# Reshaping an antibody against a cyanobacterial DUF4351 protein

A phenylalanine stands at the end of a helix, just where the chain turns into a short loop. It marks the site addressed here on the target, a DUF4351 domain-containing protein from Cyanophyceae. The binder is an antibody Fv.

Target sequence: MKLSPLFSQRLEEATQSGKQEGRREILENLLVFRFGQLDDQLEVIIEQIMELPKEDLNRLILKLSSLSRDELLARFGGKN

Starting antibody: VH: EVQLVESGGGVVQPGRSLRLSCAASGFTFSKYAMHWVRQAPGRGLEWVAVISYDGGYTHYVDSVKGRFTISRDNSKNTLYLQMNSLRAEDTAVYFCASLPYDGFAYMGYWGQGTLVTVSS VL: DIQMTQSPSSLSASVGDRVTITCRASQSVSNFLNWYQQKPGKAPNLLIFAASKLQSGVPSRFSGSGSGTEFTLTISSLQPEDFAAYYCLQFRRAPSTFGQGTRLEIK

In silico complex, binder last:
């Protein structure tokens, strides 16, 4: 599943600028689109994802829409 | 054109149940979380509940937990709110809302609302 | 829960005035903040999203600013059709919460 034109543009801008803040904003927005708002579990996931190397983070963002909540929790929710 | 149309409101006695529906069109319903928001007469807006795009995650405002159930049927592009054990303070216009397109406009589209009146 | 404190609760102003409405969050909501206008008997309409971005079709006299915990909606030159209630909404963390609203009355 592809990112929308708006999100693809913002990911490219954040990548070109090198700003973690821009990538975090994109991640948060994609999660809010699918889950309606953030919560404590998604905050843990976000913190873990933001610790990934830049290339792994960008790769994950590009495929985020194809991952279920359970898959995200399984990969990144280990600090429960 | 994005449209959200609520139905199922009415006048009921305390302790009874109602089921609200929201018919969605003009966007890919199954991609987005959906919300219920209510407004008591003469009062402000109160967020009520959210359901994730696939129905796998829900959350409720404390005052309705255990009494209300949000659900969706993506094959019918329809959002539901089952309201049990209704109380006078649940009297409100109930709106459904969504972020219906590729943007950051969270709860950018709203239905017209359906009135629920809980009174003896 | 994140509480949104909106001020003023009501205000009266004349056509042509500059009007400012503020919202304060009890903890940071980043830019996950929308402003809505609601006319009597109608559903709310989105004015500003992501704190500062103008929704399509909304007049340019409306603007939003702020980030984190303090946010401002400004109407630069008030028009008669701007008589309405205004609400901020945070959607950074569950449960999403609205400010209590501002009733804007035209003198």
């Amino acid at each position: 599943m592809k990112l929308s034109p708006l999100f693809s543009q913002r990911l490219e801008e954040a990548t070109q600028s090198g700003k973690q803040e821009g990538r975090r904003e994109i991640l948060e927005n994609l999660l809010v689109f699918r889950f309606g708002q953030l919560d404590d579990q998604l905050e843990v996931i976000i913190e873990q994802i933001m610790e990934l190397p830049k290339e792994d983070l960008n790769r994950l963002i590009l495929k985020l829409s194809s991952l279920s909540r359970d898959e995200l929790l399984a990969r990144f929710g280990g600090k429960n | 054109e994005v449209q959200l149309v609520e139905s199922g409101g009415g006048v009921v006695q305390p302790g009874r149940s109602l089921r609200l529906s929201c018919a969605a069109s003009g966007f890919t319903f199954s991609k987005y979380a959906m919300h219920w928001v209510r407004q008591a007469p003469g009062r402000g807006l109160e967020w009520v509940a959210v359901i994730s795009y696939d129905g796998g995650y829900t959350h409720y405002v404390d005052s309705v937990k255990g009494r209300f159930t949000i659900s969706r049927d993506n094959s019918k592009n329809t959002l539901y709110l089952q309201m049990n054990s209704l109380r006078a303070e649940d009297t409100a216009v109930y709106f459904c809302a969504s972020l219906p397109y590729d943007g950051f406009a969270y709860m950018g589209y709203w239905g017209q609302g359906t009135l629920v009146t809980v009174s003896s | 829960d994140i509480q949104m404190t909106q001020s003023p609760s009501s205000l009266s102003a004349s056509v042509g005035d500059r009007v400012t409405i503020t919202c304060r969050a009890s903890q940071s909501v980043s830019n996950f903040l929308n402003w809505y206008q609601q006319k009597p008997g109608k559903a709310p309409n989105l004015l500003i999203f992501a704190a500062s971005k103008l929704q399509s079709g909304v007049p340019s006299r409306f603007s939003g600013s702020g980030s984190g915990t303090e946010f401002t909606l400004t109407i630069s030159s008030l028009q008669p059709e701007d008589f309405a209630a205004y609400y901020c909404l945070q959607f950074r963390r569950a449960p999403s919460t609205f400010g209590q609203g501002t009733r804007l009355e035209i003198k």

Every structure and binding outcome below is predicted, and none is measured. Numbering runs sequentially along each chain and follows no antibody scheme.

In the starting model, heavy Ala33, Ser52 and Tyr53 gather around that phenylalanine, target Phe35, while light Arg92 and Arg93 pair with target Glu28, Asp40 and Glu43. Each variant is built on and compared with the template, meaning the best design so far.

## Variant 1: heavy p.Ser52Val

Heavy Ser52, in CDR-H2, rests against target Phe35. Replacing it with valine is computed to be unfavorable. No reliable pose emerges, so the reason is uncertain, but a branched side chain may crowd a spot that fits serine.

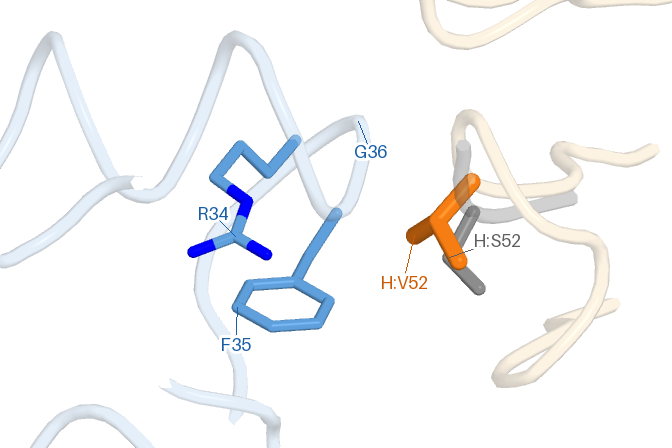
Heavy p.Ser52Val is laid onto the template's pose, with the old side chain gray, the new one orange, and target Arg34, Phe35 and Gly36 blue. Here and below, any dashes link polar atoms that lie close in one sampled model; some don't hold up in repeat predictions, and the text doesn't count them.

## Variant 2: heavy p.Tyr57Arg and p.Tyr106Trp, light p.Arg92Asn and p.Arg93Val

Heavy Tyr57 hydrogen-bonds to target Asp39 and leans on Arg69, and heavy Tyr106 contacts target Val32 and Gly36. The light arginines form salt bridges with the target's acidic patch.

This variant comes out far behind in the prediction, with no dependable pose. Removing the salt bridges could be costly, as could placing an arginine beside target Arg69, but neither effect is isolated.

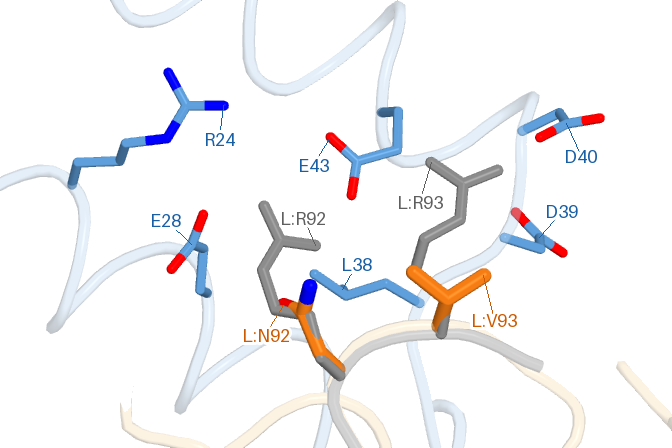
Light p.Arg92Asn and p.Arg93Val are laid onto the template's pose near target Glu28, Leu38, Asp40 and Glu43.

## Variant 3: heavy p.Tyr32Gln

Heavy Tyr32, in CDR-H1, only grazes target Phe33. Glutamine here is predicted to boost binding, and the variant becomes the template.

The glutamine settles against target Phe33, although light Ser96 loses a backbone hydrogen bond with target Gln37. A slim, flexible side chain may approach the target's ring more easily than tyrosine does.

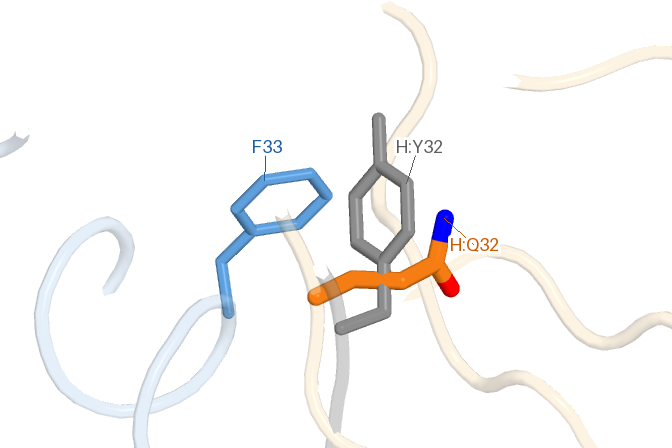
Heavy p.Tyr32Gln is shown beside target Phe33.

## Variant 4: heavy p.Tyr57His

Heavy Tyr57, in CDR-H2, spans target Asp39 and Arg69. Histidine is predicted to be harmless but no improvement, so the template keeps tyrosine. The smaller ring still lies against target Arg69 and now hydrogen-bonds to it in place of Asp39, apparently an even trade.

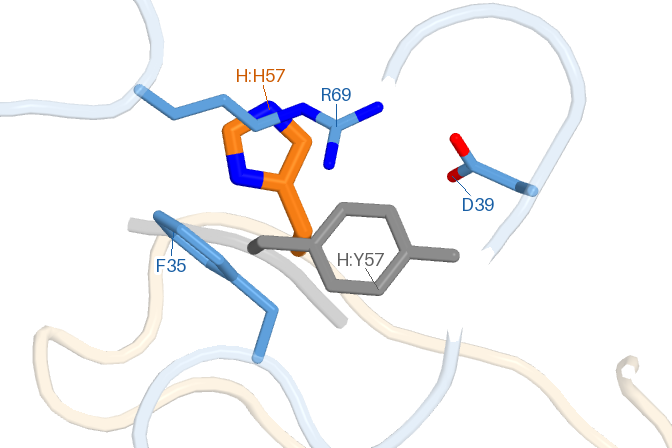
Heavy p.Tyr57His is shown with target Phe35, Asp39 and Arg69.

## Variant 5: heavy p.Gln32Lys

Heavy Gln32 lies against target Phe33. Lysine, which adds a positive charge, comes out behind in the prediction. It touches the same ring, so the contacts do not explain the difference.

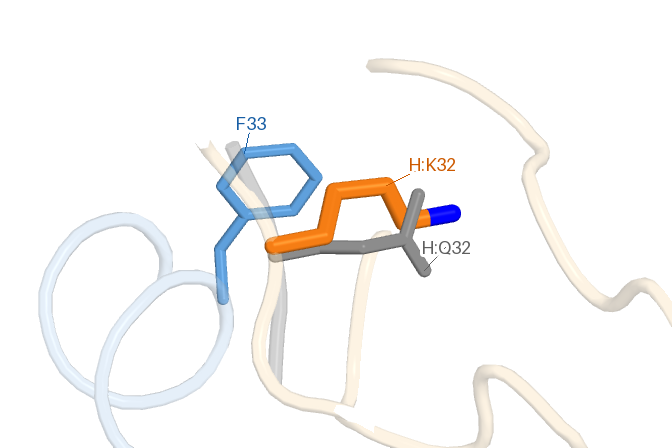
Heavy p.Gln32Lys is shown beside target Phe33.

## Variant 6: heavy p.Gly103Ile

Heavy Gly103, in CDR-H3, makes only glancing contact with target Leu6 and Phe7. Isoleucine is computed to be favorable and joins the template.

The new side chain nestles among target Phe7, Asn29 and Leu30, probably covering nonpolar surface that glycine cannot reach. Contacts also shift along the loop. Heavy Tyr101 gains packing against target Val32 and a hydrogen bond to its backbone, and heavy Asp102 forms a salt bridge with target Arg10. Meanwhile, heavy Phe104 leaves target Arg10 and Asn29, and heavy Tyr106 leaves target Val32. Some of the benefit may come from this rearrangement.

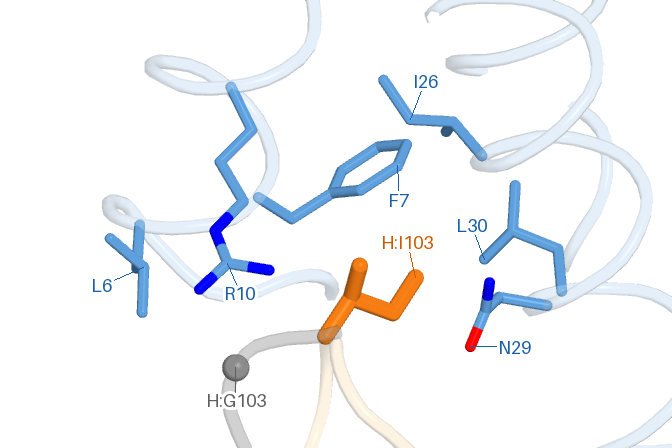
Heavy p.Gly103Ile is shown with target Leu6, Phe7, Arg10, Ile26, Asn29 and Leu30.

## Variant 7: light p.Phe91Thr

Light Phe91, in CDR-L3, presses on target Val32. Threonine in its place is predicted to diminish binding.

The shorter side chain merely brushes target Val32, Gly36 and Gln37. The lost hydrophobic contact seems to outweigh any relief from light Lys53 no longer sitting near the like charge of target Arg10.

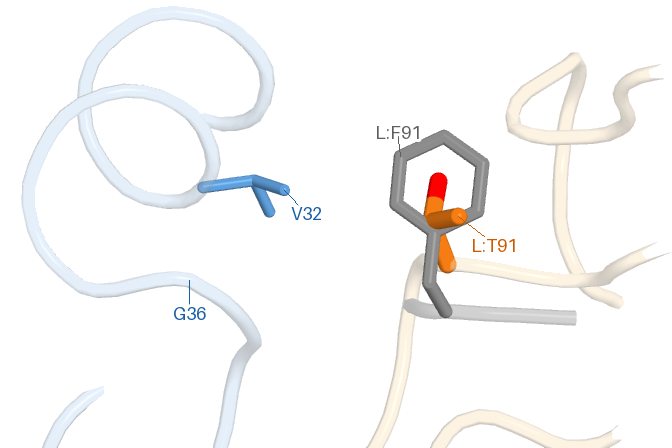
Light p.Phe91Thr is shown with target Val32 and Gly36.

## Variant 8: heavy p.Ile103Leu and p.Tyr106Arg, light p.Arg92Ser and p.Ser96Leu

Heavy Ile103 sits among target Phe7, Asn29 and Leu30, while heavy Tyr106 now just skims target Met1. Light Arg92 pairs with target Glu28 and Glu43 and contacts Leu38, and light Ser96 hydrogen-bonds to target Gln37.

Together the substitutions are computed to be strongly unfavorable, and the antibody cannot be placed with confidence. Lost salt bridges or a poorer fit of CDR-H3 might be responsible.

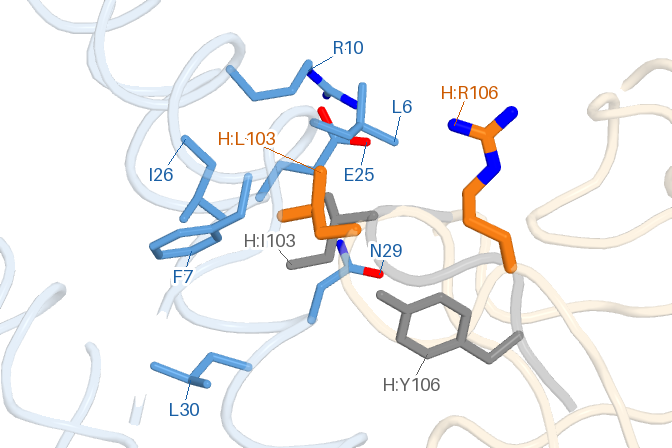
Heavy p.Ile103Leu and p.Tyr106Arg are shown with target Phe7, Arg10, Glu25, Asn29 and Leu30.

## Variant 9: light p.Asn31Ser

Light Asn31, in CDR-L1, scarcely reaches target Asn29 in this template. Serine comes out level in the prediction and is not carried forward. It makes no consistent contact with the target, and there is probably little here to lose.

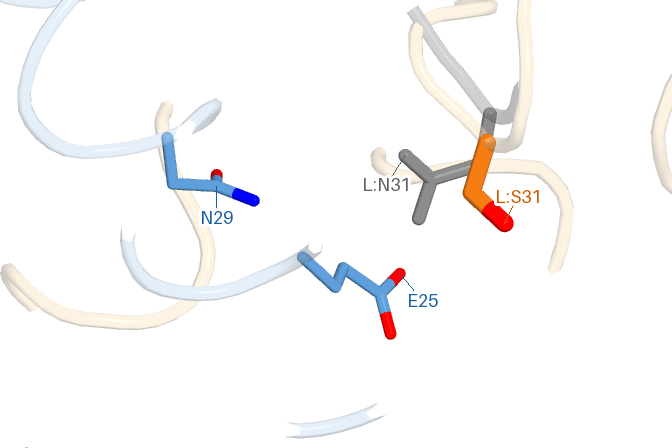
Light p.Asn31Ser is shown with target Glu25 and Asn29.

## Variant 10: heavy p.Tyr101Arg

Heavy Tyr101, in CDR-H3, lies across target Val32 and Phe33 and hydrogen-bonds to the Val32 backbone. Arginine is predicted to be harmful.

It finds no stable partner on the target. Despite some new packing elsewhere, heavy Asp102 loses its salt bridge, heavy Ile103 leaves target Leu30, and heavy Phe104 leaves target Met1. The tyrosine ring likely suits this nonpolar surface better than a charged group does, and it may also position its neighbors.

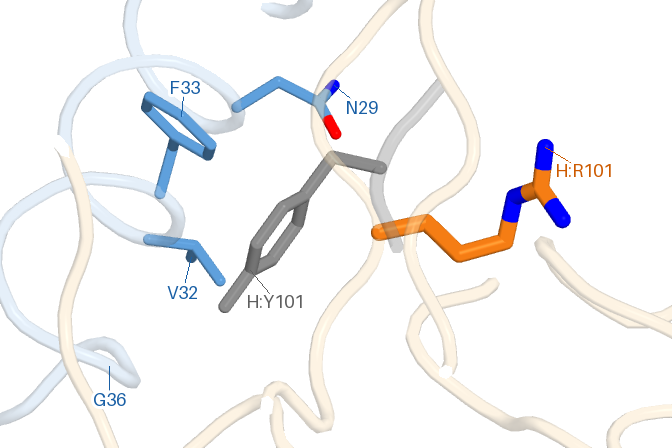
Heavy p.Tyr101Arg is shown with target Asn29, Val32, Phe33 and Gly36.

## Variant 11: heavy p.Phe104Asn

Heavy Phe104, further along CDR-H3, touches target Met1, Leu3, Leu30 and Phe33. With asparagine, the design comes out behind in the prediction. Of those contacts, only the one with Phe33 survives, suggesting that a small polar amide cannot cover this hydrophobic cluster.

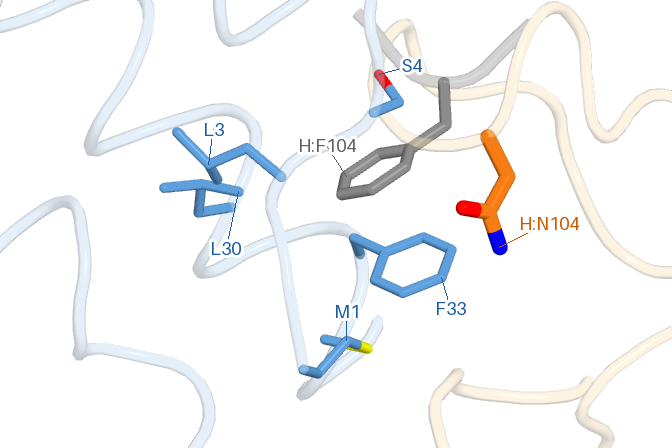
Heavy p.Phe104Asn is shown with target Met1, Leu3, Ser4, Leu30 and Phe33.

## Variant 12: heavy p.Ser52Thr, p.Tyr53Leu and p.Asp102Gly, light p.Phe32Leu

Heavy Ser52 and Tyr53 flank target Phe35, and the tyrosine also hydrogen-bonds with target Arg34. Heavy Asp102 pairs with target Arg10, and light Phe32 covers target Glu28, Asn29 and Val32. The combination is predicted to diminish binding sharply.

Heavy Thr52 still meets target Phe35, but heavy Leu53 retains only packing against target Arg34. Heavy Gly102 cannot form the salt bridge, and light Leu32 reaches only target Val32. Heavy Ala33 also loses its backbone hydrogen bond with target Phe33 and its contact with Phe35. The hold on the helix end appears to loosen, though no single substitution can be blamed.

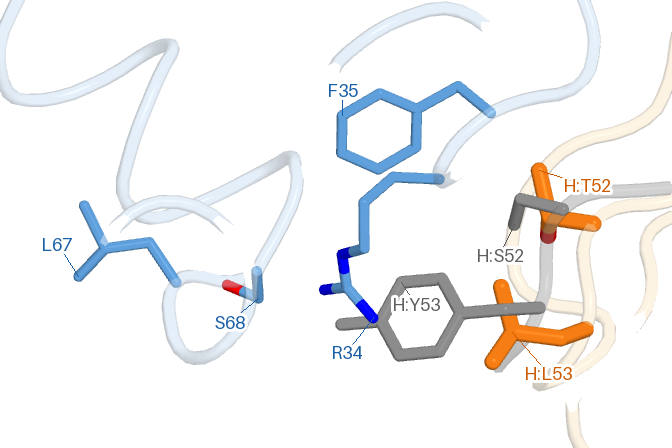
Heavy p.Tyr53Leu and p.Ser52Thr are shown with target Arg34, Phe35, Leu67 and Ser68.

## Variant 13: heavy p.His35Gln

Heavy His35, in CDR-H1, sits against target Gly36. The change to glutamine is computed to be unfavorable.

Glutamine hardly reaches that glycine, and heavy Tyr101 loses its hold on target Val32 and Phe33, even as heavy Leu99 and Ile103 pick up contact with Phe33. The histidine ring may both fit against the target's backbone and support CDR-H3.

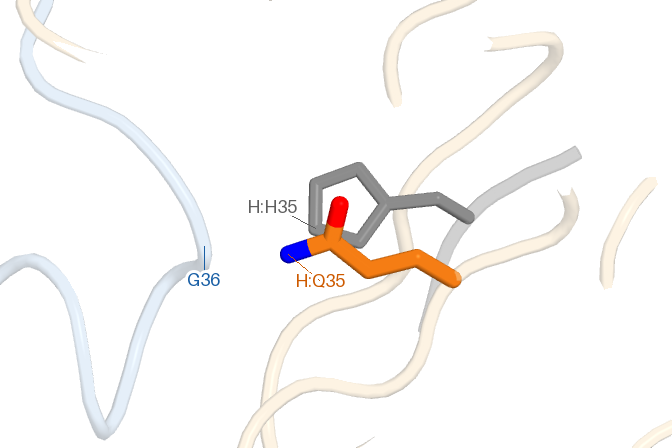
Heavy p.His35Gln is shown beside target Gly36.

## Variant 14: heavy p.Gln32Arg and p.Tyr57Met, light p.Phe91Thr and p.Ser96Leu

In this template, heavy Gln32 touches target Phe33, and heavy Tyr57 leans on target Arg69. Light Phe91 meets target Val32, and light Ser96 hydrogen-bonds to target Gln37. The set is predicted to be helpful, and all four substitutions enter the template.

Heavy Arg32 stays on target Phe33, while heavy Met57 reaches target Phe35 and Leu42 as well as Arg69. Nearby, heavy Asp54 gains a salt bridge with target Arg69, heavy Tyr53 a hydrogen bond to that residue's backbone, and heavy His59 one to target Gln37. Light Thr91 and Leu96 make only faint contacts. Heavy Trp47 leaves target Gln37, and heavy Tyr101 loses its hydrogen bond to target Val32.

A closer fit of CDR-H2 around the flexible, nonpolar methionine is a plausible explanation, but the credit belongs to the group. Light p.Phe91Thr, unfavorable alone, may be either a cost that is outweighed or a change that its new surroundings tolerate.

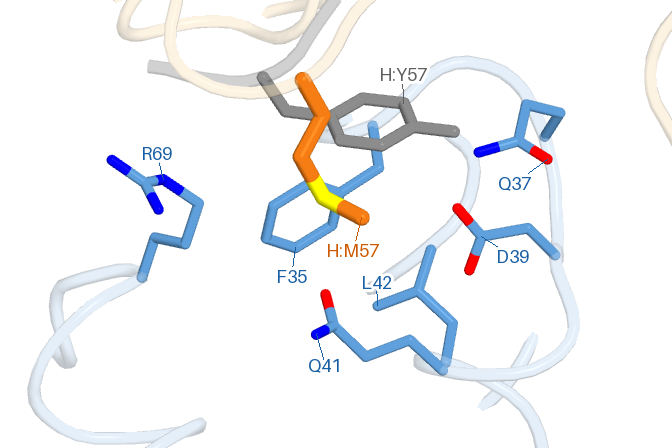
Heavy p.Tyr57Met is shown with target Phe35, Gln37, Asp39, Leu42 and Arg69.

## Variant 15: heavy p.Ser52Asp and p.Ile103Glu, light p.Thr91Asp and p.Arg93Lys

Heavy Ser52 adjoins target Phe35. Heavy Ile103 contacts target Phe7, Ile26, Asn29 and Leu30 and shares a backbone hydrogen bond with Ser4. Light Thr91 skims target Val32 and Gly36, and light Arg93 engages target Leu38, Asp39 and Asp40. In the prediction, this variant falls far behind the template.

Heavy Asp52 keeps its contact, light Asp91 remains marginal, and light Lys93 retains only the salt bridge with target Asp40. Heavy Glu103 abandons the nonpolar patch and just grazes target Arg10, which loses its salt bridge with heavy Asp102. The cost of burying a charge in that patch is a likely contributor, though it is not tested alone.

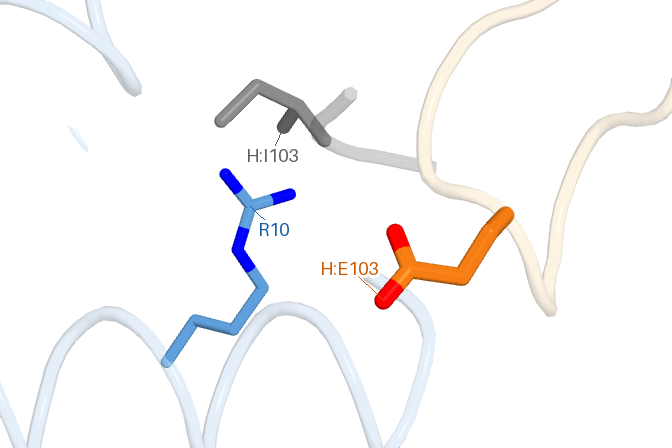
Heavy p.Ile103Glu is shown near target Arg10, with the template laid onto the variant's pose.

## The resulting design

Variant 14 is the best overall and comes out far ahead of the starting antibody in the prediction, with an interface modelled at moderate confidence. Relative to the start, it carries heavy p.Tyr32Arg, p.Tyr57Met and p.Gly103Ile, plus light p.Phe91Thr and p.Ser96Leu.

Final sequence: VH: EVQLVESGGGVVQPGRSLRLSCAASGFTFSKRAMHWVRQAPGRGLEWVAVISYDGGMTHYVDSVKGRFTISRDNSKNTLYLQMNSLRAEDTAVYFCASLPYDIFAYMGYWGQGTLVTVSS VL: DIQMTQSPSSLSASVGDRVTITCRASQSVSNFLNWYQQKPGKAPNLLIFAASKLQSGVPSRFSGSGSGTEFTLTISSLQPEDFAAYYCLQTRRAPLTFGQGTRLEIK

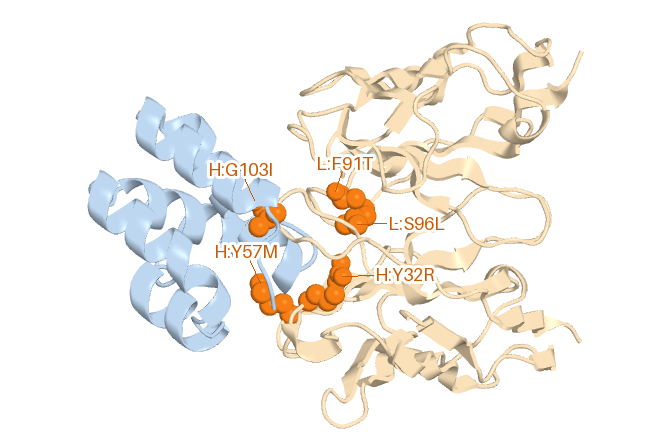
The whole final complex is shown with the target pale blue, the antibody pale orange, and side chains that differ from the start as orange spheres.

## What this target wants from a binder

The predictions favor a largely hydrophobic CDR-H3. That means tyrosine at heavy 101 over target Val32 and Phe33, isoleucine at heavy 103 against target Phe7, Ile26 and Leu30, and phenylalanine at heavy 104 by target Met1, Leu3 and Phe33. Single substitutions support each choice.

Around target Phe35 and Gly36, they favor histidine at heavy 35 and a small serine at heavy 52, with heavy Ala33 and Tyr53 supplying backbone hydrogen bonds. Heavy 57 accepts tyrosine or histidine, and methionine as part of a group. At heavy 32, glutamine outperforms tyrosine and lysine, while arginine is supported only in combination.

The favored models also match charges, with heavy Asp54 facing target Arg69, heavy Asp102 facing target Arg10, and light Arg92 and Arg93 facing target Glu28, Asp40 and Glu43. None of these pairings is tested in isolation.

The predictions argue against replacing the hydrophobic contacts of CDR-H3 with charged or small polar side chains, branching at heavy 52, or shrinking light Phe91 to threonine on its own. More tentatively, they argue against giving up the salt bridges.